User: The target is Protein HRI1 from Ogataea, possibly just one domain of it.

Target sequence: MSISARLSIAWESSPKPDEKTSTMVLSTPSERFVDVRPLLTPRGDFPFEWAFAGSARLLAPDGSQIEFSHDFFDSEYIRRWCECRKLELAGQTVQYPLKSDIPKDIGHFETLQDGTRRETGAMHNAASGKVEQYEERWVTLDPWKTTPQHKVQAGSTVAAESRLFDVKNGGEGRFVRVGNWAQGVFWNKDNLDTPISVLRVFFDGHWNPVLQHGDCSMFPVGENPAVGATISRGPVTWEVLE

Starting minibinder: MTREEKEKRLDDLEERVEKLEKAIRAILKETGGSSPADLEKLKEINSQLMDAEDEYNRLAREWFGPDSKYQRFRR

Co-folded model of the target and the binder:
Amino acid sequence: MSISARLSIAWESSPKPDEKTSTMVLSTPSERFVDVRPLLTPRGDFPFEWAFAGSARLLAPDGSQIEFSHDFFDSEYIRRWCECRKLELAGQTVQYPLKSDIPKDIGHFETLQDGTRRETGAMHNAASGKVEQYEERWVTLDPWKTTPQHKVQAGSTVAAESRLFDVKNGGEGRFVRVGNWAQGVFWNKDNLDTPISVLRVFFDGHWNPVLQHGDCSMFPVGENPAVGATISRGPVTWEVLE
Amino acid sequence: MTREEKEKRLDDLEERVEKLEKAIRAILKETGGSSPADLEKLKEINSQLMDAEDEYNRLAREWFGPDSKYQRFRR
């Protein structure tokens, strides 16, 4: 399990390292992740560089090469799907995006002398419209270090996945807690205007929202469930997987 | 500038990078970077570190060429 924060990114087309987001990734012991990249200067109706969730697979035992699959939840796919749905409801013939077209990403990792990690790879750069080489700098956070008065129980991890059963198109999401941090993403397929909910919370004696986008009332913040338990929050049911 | 003065400038930038690397390690050791405030501090230190590395690379190339021994922070 881990918490990673992005310190910078550089692209082939923009080689000066920079960081315009508050990117944080929470990962479970089984390599389920929630990766949320909110813009530091919010703009538009979805103020994120990207928000996604999926699975990591170690391609090397030392963690130097990792494959990321994110077809489970990908904000770019969801927003394109919703745009297609709006056009179809307005009477246009559309070609919906396919989850099978969501690429897997491979990152190459190196631990640096300052204890941070360098990630290199290739992925689509929205600013250039091209697949480009990139370099990211990451720091691994200690999920349990906080002020001395606000310790969370060591080793506590929660990963829950949701389904929304009582609506026409349904919904799905993931909520992950690692120590003092939790992050969630949820897609309500009936809400074409604000389809994506995103939550980030930090524990300092109380769970405090650091980031809220859309309706966040369904996220099971503050629960201590057993694996295999079910949590209901309004019409949303969460199944605890870890 | 003399060669000696140019080399001193690069040495000072190396020392600054090393101090910033130590500051990152100190925050990670003390707090694990676990609060929002510590995370913002880490981003600021990383920004200053990368600026110092970029200045080193620019001056090393300008003064001694792209194939000199002054390539410590080349990416």
């Amino acid at each position: 399990m881990s918490i990673s924060a992005r310190l910078s990114i550089a692209w082939e087309s923009s080689p000066k390292p920079d960081e315009k987001t508050s990117t944080m990734v929470l990962s479970t012991p089984s390599e389920r992740f929630v990766d949320v990249r909110p813009l530091l200067t919010p703009r538009g109706d979805f103020p994120f560089e990207w928000a996604f969730a999926g699975s990591a697979r170690l391609l090397a035992p030392d963690g130097s090469q990792i494959e990321f699959s994110h077809d489970f939840f990908d904000s770019e796919y969801i927003r394109r799907w919703c745009e297609c749905r709006k056009l179809e409801l307005a009477g246009q013939t559309v070609q919906y995006p396919l989850k099978s077209d969501i690429p897997k990403d491979i990152g190459h990792f190196e631990t640096l002398q300052d204890g941070t990690r360098r990630e290199t790879g290739a992925m689509h750069n929205a600013a250039s419209g091209k697949v480009e080489q990139y370099e990211e700098r990451w720091v691994t956070l200690d999920p349990w270090k906080t002020t001395p008065q606000h310790k969370v129980q060591a080793g506590s991890t929660v990963a829950a996945e949701s389904r929304l059963f009582d609506v026409k198109n349904g919904g799905e999401g993931r909520f992950v807690r690692v120590g003092n941090w939790a992050q969630g993403v949820f897609w309500n397929k009936d809400n074409l205007d604000t389809p994506i909910s995103v939550l980030r919370v930090f524990f300092d004696g109380h769970w405090n929202p650091v980031l809220q986008h859309g309706d966040c009332s369904m996220f099971p913040v503050g629960e201590n469930p057993a694996v295999g338990a079910t949590i209901s929050r309004g019409p949303v049911t969460w199944e605890v997987l870890e | 500038m003399t060669r000696e003065e140019k080399e001193k400038r690069l040495d000072d930038l190396e020392e600054r990078v090393e101090k910033l690397e130590k500051a990152i390690r100190a925050i990670l050791k003390e707090t694990g970077g676990s609060s929002p405030a510590d995370l913002e501090k880490l981003k600021e230190i990383n920004s200053q570190l990368m600026d110092a590395e970029d200045e080193y690379n620019r001056l090393a190339r300008e003064w001694f060429g792209p194939d000199s021994k002054y390539q410590r922070f080349r990416r």

Model: All structures and outcomes here come from computational prediction, with nothing measured in an experiment.

User: What does the first trial, Pro36→Glu + Lys43→Phe + Asn46→Gly in the binder, do?

Model: It is predicted to destabilize the complex severely. Originally, Pro36 rests against target Trp181 and Phe202, Asn46 meets target Leu7, and Lys43 skims the surface. The variant has no reliable placement, so no single edit can be blamed.

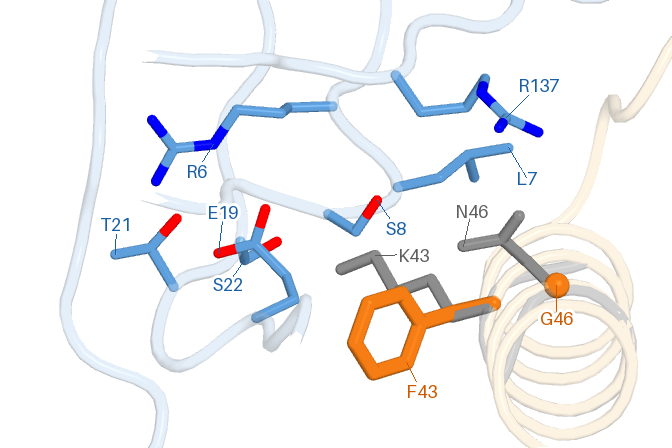
Lys43→Phe + Asn46→Gly, overlaid on the earlier pose near target Leu7 and Ser22, with old side chains gray, new ones orange and target residues blue. Here and below, any dashes link polar atoms that lie close in one sampled model; the text goes by what most predictions agree on, which may be fewer bonds.

User: What about Arg75→Leu?

Model: This is predicted to stabilize the complex, and becomes the current lead. The binder's last residue trades target Pro17 for Ala10, Pro15 and Glu135. Binder Lys43 and Asn46 also gain hydrogen bonds to target Ser22 and the Leu7 backbone, so the benefit may be partly indirect.

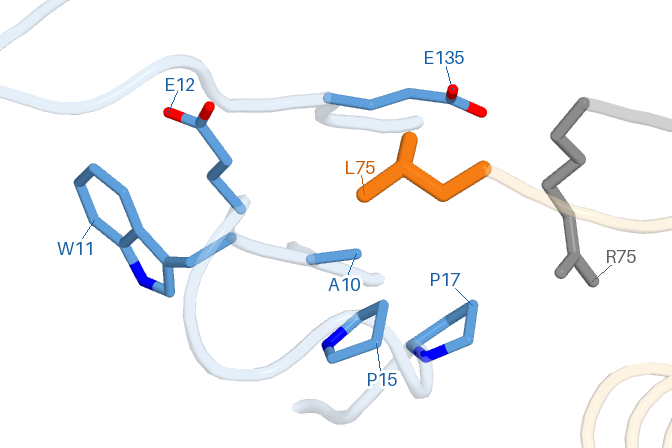
Arg75→Leu near target Ala10, Pro15, Pro17 and Glu135.

User: And Pro36→Ile?

Model: Predicted stability is essentially unchanged, so the current lead stays. Isoleucine keeps target Trp181 but loses Phe202, and the binder shifts. New contacts, including a hydrogen bond from binder Asn46 to target Ser8, may offset those lost.

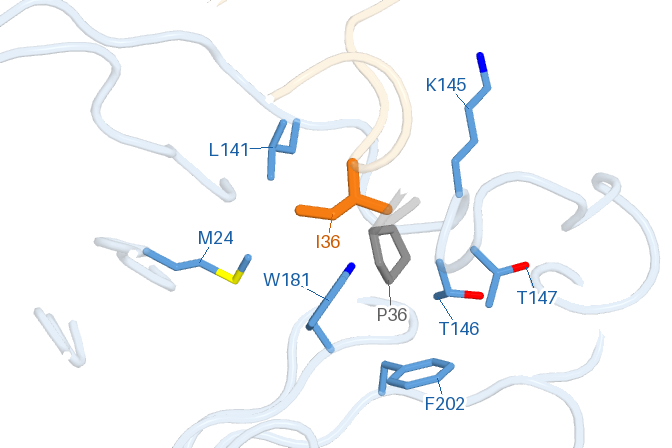
Pro36→Ile beside target Trp181 and Phe202.

User: How does Glu21→Leu + Leu39→Val fare?

Model: The pair is predicted to destabilize the complex greatly. In the current lead, Glu21 lies against target Asp114 despite their like charges, and Leu39 against target Ala5 and Leu141. Shorter valine might underfill that hydrophobic patch, but the variant's position is too uncertain to tell.

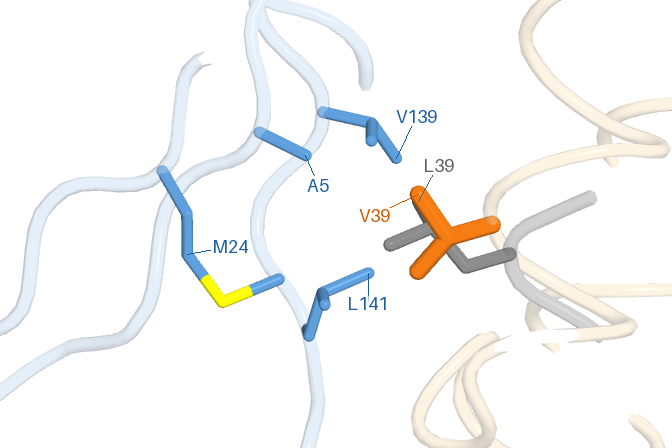
Leu39→Val near target Ala5 and Leu141.

User: What happens with Leu28→Tyr?

Model: A large destabilization is predicted. Leu28, on the binder's first helix, sits against target Val139, whereas the tyrosine variant finds no dependable pose. The bulky, polar-tipped ring may fit this spot poorly.

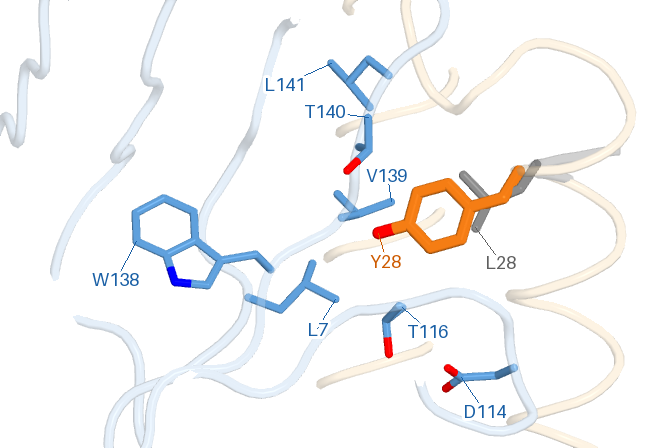
Leu28→Tyr, overlaid on the earlier pose near target Val139.

User: And Gly33→Val + Ser34→Tyr?

Model: These edits, in the loop between the binder's helices, are predicted to destabilize the complex. Val33 loses glycine's faint contact with target Leu141. Tyr34 leans on target Lys145 but gives up serine's hydrogen bonds to that residue's backbone and to Trp181. Binder Lys29 and Gly32 lose backbone hydrogen bonds too, suggesting a disturbed loop.

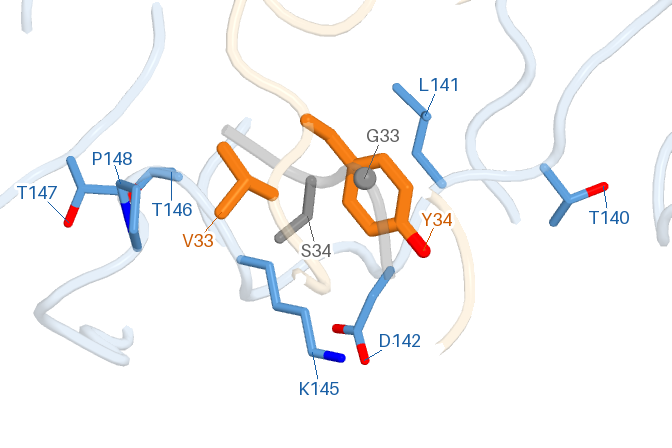
Gly33→Val + Ser34→Tyr near target Leu141, Asp142 and Lys145.

User: What does Met50→Ile + Arg74→Ser do?

Model: It is predicted to stabilize the complex, and both edits enter the current lead. Ile50 keeps target Pro17 while releasing Ser8, and Ser74 grazes target Arg118, where arginine had no lasting contact. Binder Asp51 gains a salt bridge to target Lys16, and the like-charge approach of Glu21 to target Asp114 disappears. Either edit could be responsible.

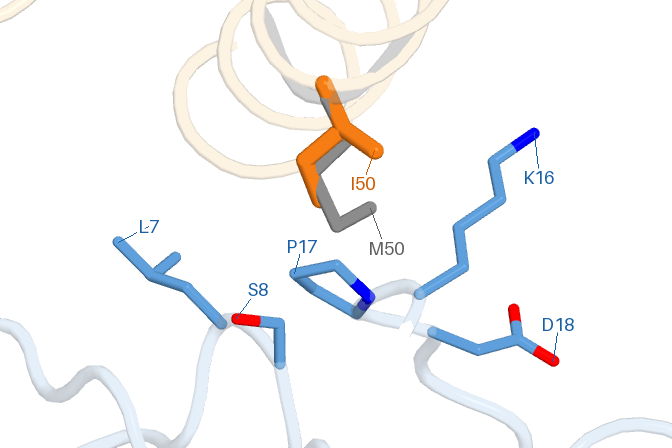
Met50→Ile near target Ser8, Lys16 and Pro17.

User: How about Leu49→Gln?

Model: The complex is predicted to be about as stable, and the edit is not kept. Leucine only brushes target Asp114 and glutamine makes no lasting contact, so this position seems peripheral.

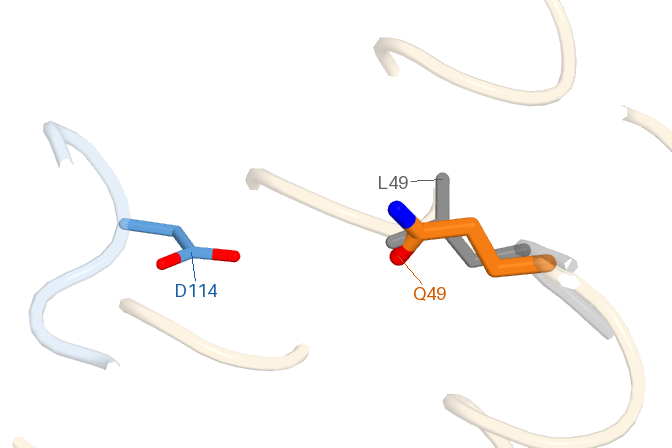
Leu49→Gln near target Asp114.

User: And Glu21→Leu + Asn46→Gln?

Model: Together they are predicted to destabilize the complex sharply, leaving no credible pose. Glu21 only grazes target Asp114, while Asn46 touches target Leu7 and hydrogen-bonds to its backbone. Longer glutamine might misplace that amide, but the leucine could also be responsible.

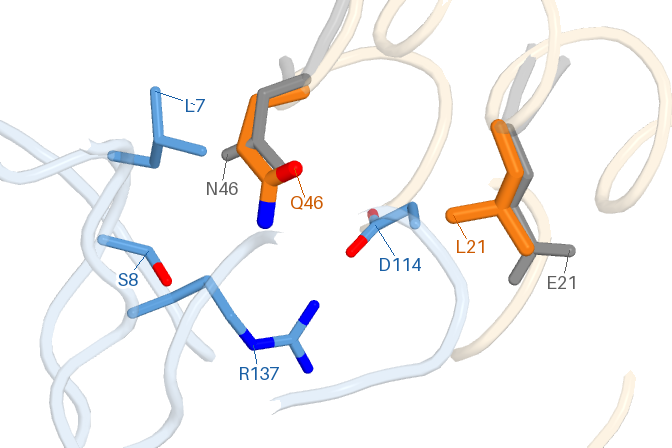
Glu21→Leu + Asn46→Gln near target Leu7, Ser8 and Asp114.

User: What about Glu21→Ser + Leu28→Val?

Model: The prediction is a strongly destabilized complex. Ser21 brushes target Asp114 much as glutamate did, while Val28 keeps target Val139 but no longer reaches Gly115. Leucine's length may matter, though this trial cannot separate the edits.

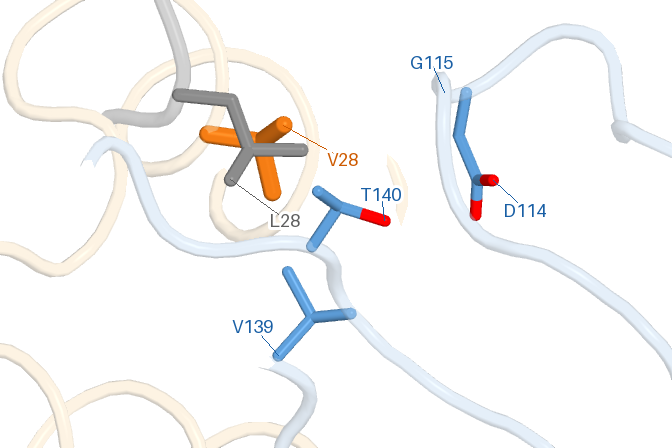
Leu28→Val near target Gly115 and Val139.

User: How does Gly32→Asp + Leu42→Met fare?

Model: It is predicted to destabilize the complex. Met42 meets target Val139 more fully than leucine did, but Asp32 loses glycine's backbone hydrogen bond with target Asp142 and merely skims the Lys145–Pro148 stretch. The binder's loop may depend on glycine's conformational freedom.

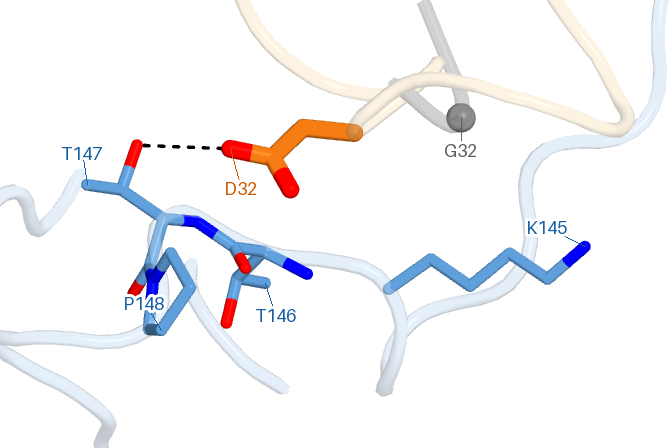
Gly32→Asp near target Lys145–Pro148, with the old binder overlaid on the new pose.

User: And Ser35→Thr + Asn46→His + Leu75→Arg?

Model: This combination is predicted to stabilize the complex and becomes the current lead. Thr35 settles against target Phe202, which serine only grazed. His46 keeps contact with target Leu7, adds Arg137, and hydrogen-bonds to Ser8 instead of the Leu7 backbone. Restored Arg75 retains target Pro17 but loses Pro15. Since leucine was favored there earlier, the other edits plausibly supply the gain, though none is isolated.

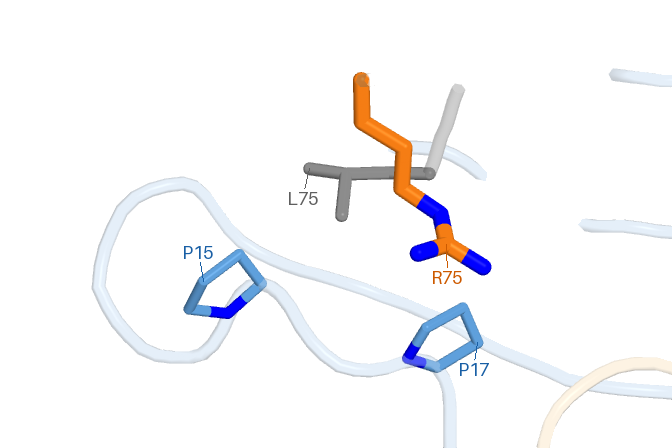
Leu75→Arg near target Pro15 and Pro17, with the old binder overlaid on the new pose.

User: What does Ser34→Asp do?

Model: Little change in stability is predicted, so serine stays. Aspartate loses the hydrogen bond to the target's Lys145 backbone, but still bonds to Trp181 and contacts Leu141, Asp142, Pro143 and Thr146. Another small polar residue apparently serves.

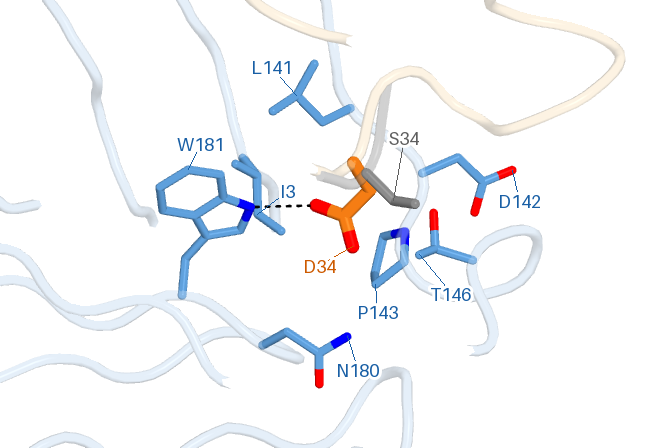
Ser34→Asp among target Leu141, Asp142, Thr146 and Trp181.

User: And Asp54→Glu?

Model: Predicted stability holds roughly level, and the current lead stands. Glu54 still touches target Lys16, but the salt bridges to it from binder positions 51 and 54 vanish, suggesting they contribute little.

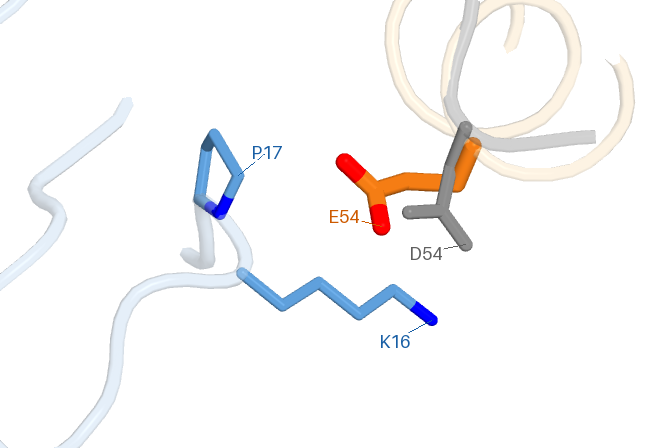
Asp54→Glu beside target Lys16 and Pro17.

User: What about Glu21→Gln + Lys43→Ile?

Model: These are predicted to destabilize the complex heavily. Gln21 leaves target Asp114, and Ile43 swaps lysine's hydrogen bond to target Ser22 for contact with Glu19. Binder Ile24, Leu28 and Leu39 also lose contacts, so both helices seem less well seated.

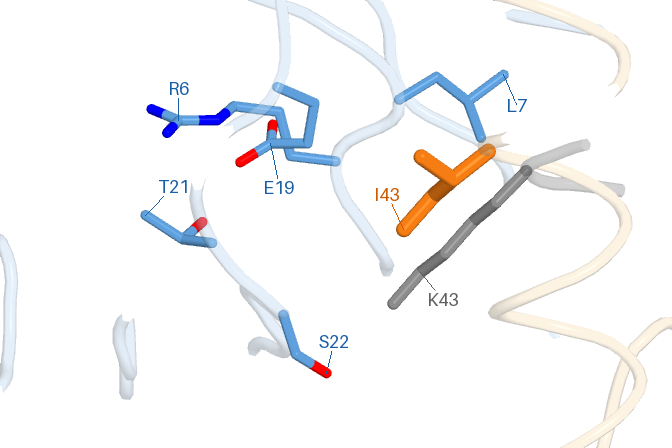
Lys43→Ile near target Glu19 and Ser22.

User: And Lys43→Ile + Asp54→Glu + Ser74→Arg?

Model: A large destabilization is predicted. Ile43 loses the bond to target Ser22, Glu54 loses its salt bridge to target Lys16, and neither residue at 74 holds the target. Binder Ile24, Arg25 and Leu39 shed contacts too. Because Asp54→Glu alone was neutral, Lys43→Ile is the likeliest cause.

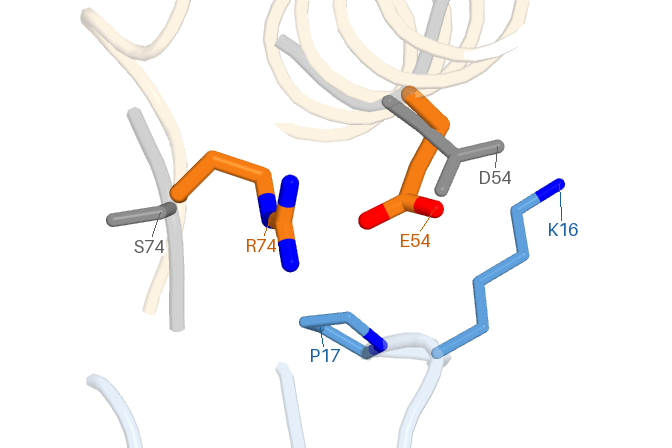
Asp54→Glu + Ser74→Arg, with target Lys16 and Pro17.

User: How does Ile50→Ser fare?

Model: The edit is predicted to destabilize the complex. Serine scarcely reaches target Pro17, and binder Asp54 loses its salt bridge to target Lys16. A larger hydrophobic side chain probably covers the proline ring better.

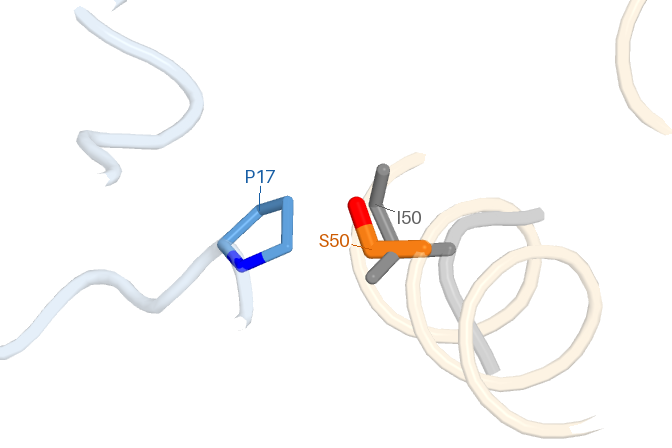
Ile50→Ser beside target Pro17.

User: What does Leu28→Tyr do in the current lead?

Model: Here too it is predicted to destabilize the complex greatly. Tyrosine keeps leucine's contacts with target Gly115 and Val139 and adds a hydrogen bond to the Thr140 backbone, while binder Glu30 gains one to target Lys145. These contacts don't explain the loss.

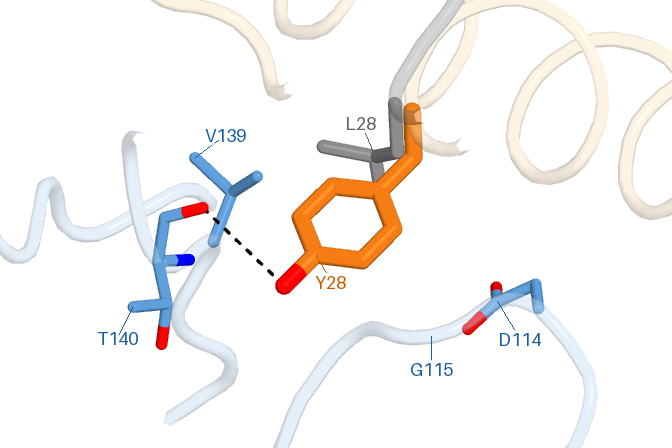
Leu28→Tyr near target Gly115, Val139 and Thr140.

User: Which design is best overall?

Model: The current lead, carrying Ser35→Thr + Asn46→His + Met50→Ile + Arg74→Ser relative to the start. It is predicted to form a far more stable complex than the starting binder, with a confidently modelled interface.

Its sequence: MTREEKEKRLDDLEERVEKLEKAIRAILKETGGSTPADLEKLKEIHSQLIDAEDEYNRLAREWFGPDSKYQRFSR

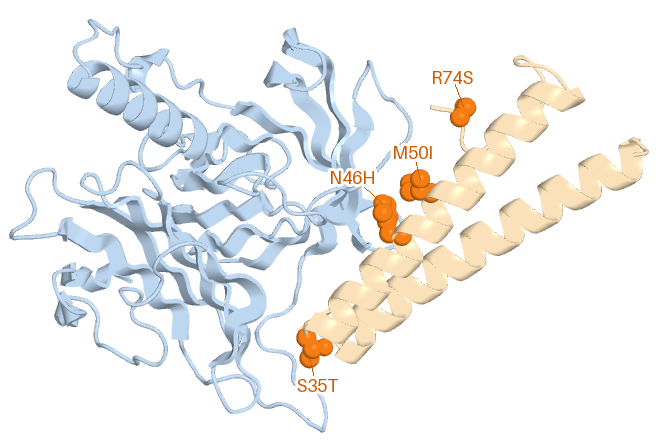
The final complex, with the target pale blue, the binder pale orange and side chains that differ from the start as orange spheres.

User: What does this target want from a binder?

Model: The predictions favor aliphatic side chains at its hydrophobic spots: binder Leu28 against target Gly115 and Val139, Leu39 against Ala5 and Leu141, and Ile50 against Pro17. Binder Thr35 and Pro36 cover target Phe202 and Trp181, with isoleucine tolerated at 36.

They also favor well-placed hydrogen bonds: binder Arg25 to the target's Gln113 backbone, Lys43 to Ser22, and His46 to Ser8. The binder's loop does best with glycines at 32 and 33 and a small polar residue at 34, beside target Asp142, Lys145 and Trp181. Position 49 and the salt bridges to target Lys16 appear to matter less.

The predictions argue against tyrosine at binder position 28, serine at 50 and bulk in the loop. Every variant replacing binder Glu21 or Lys43 is predicted to be much less stable, so both are worth keeping, although neither was changed alone.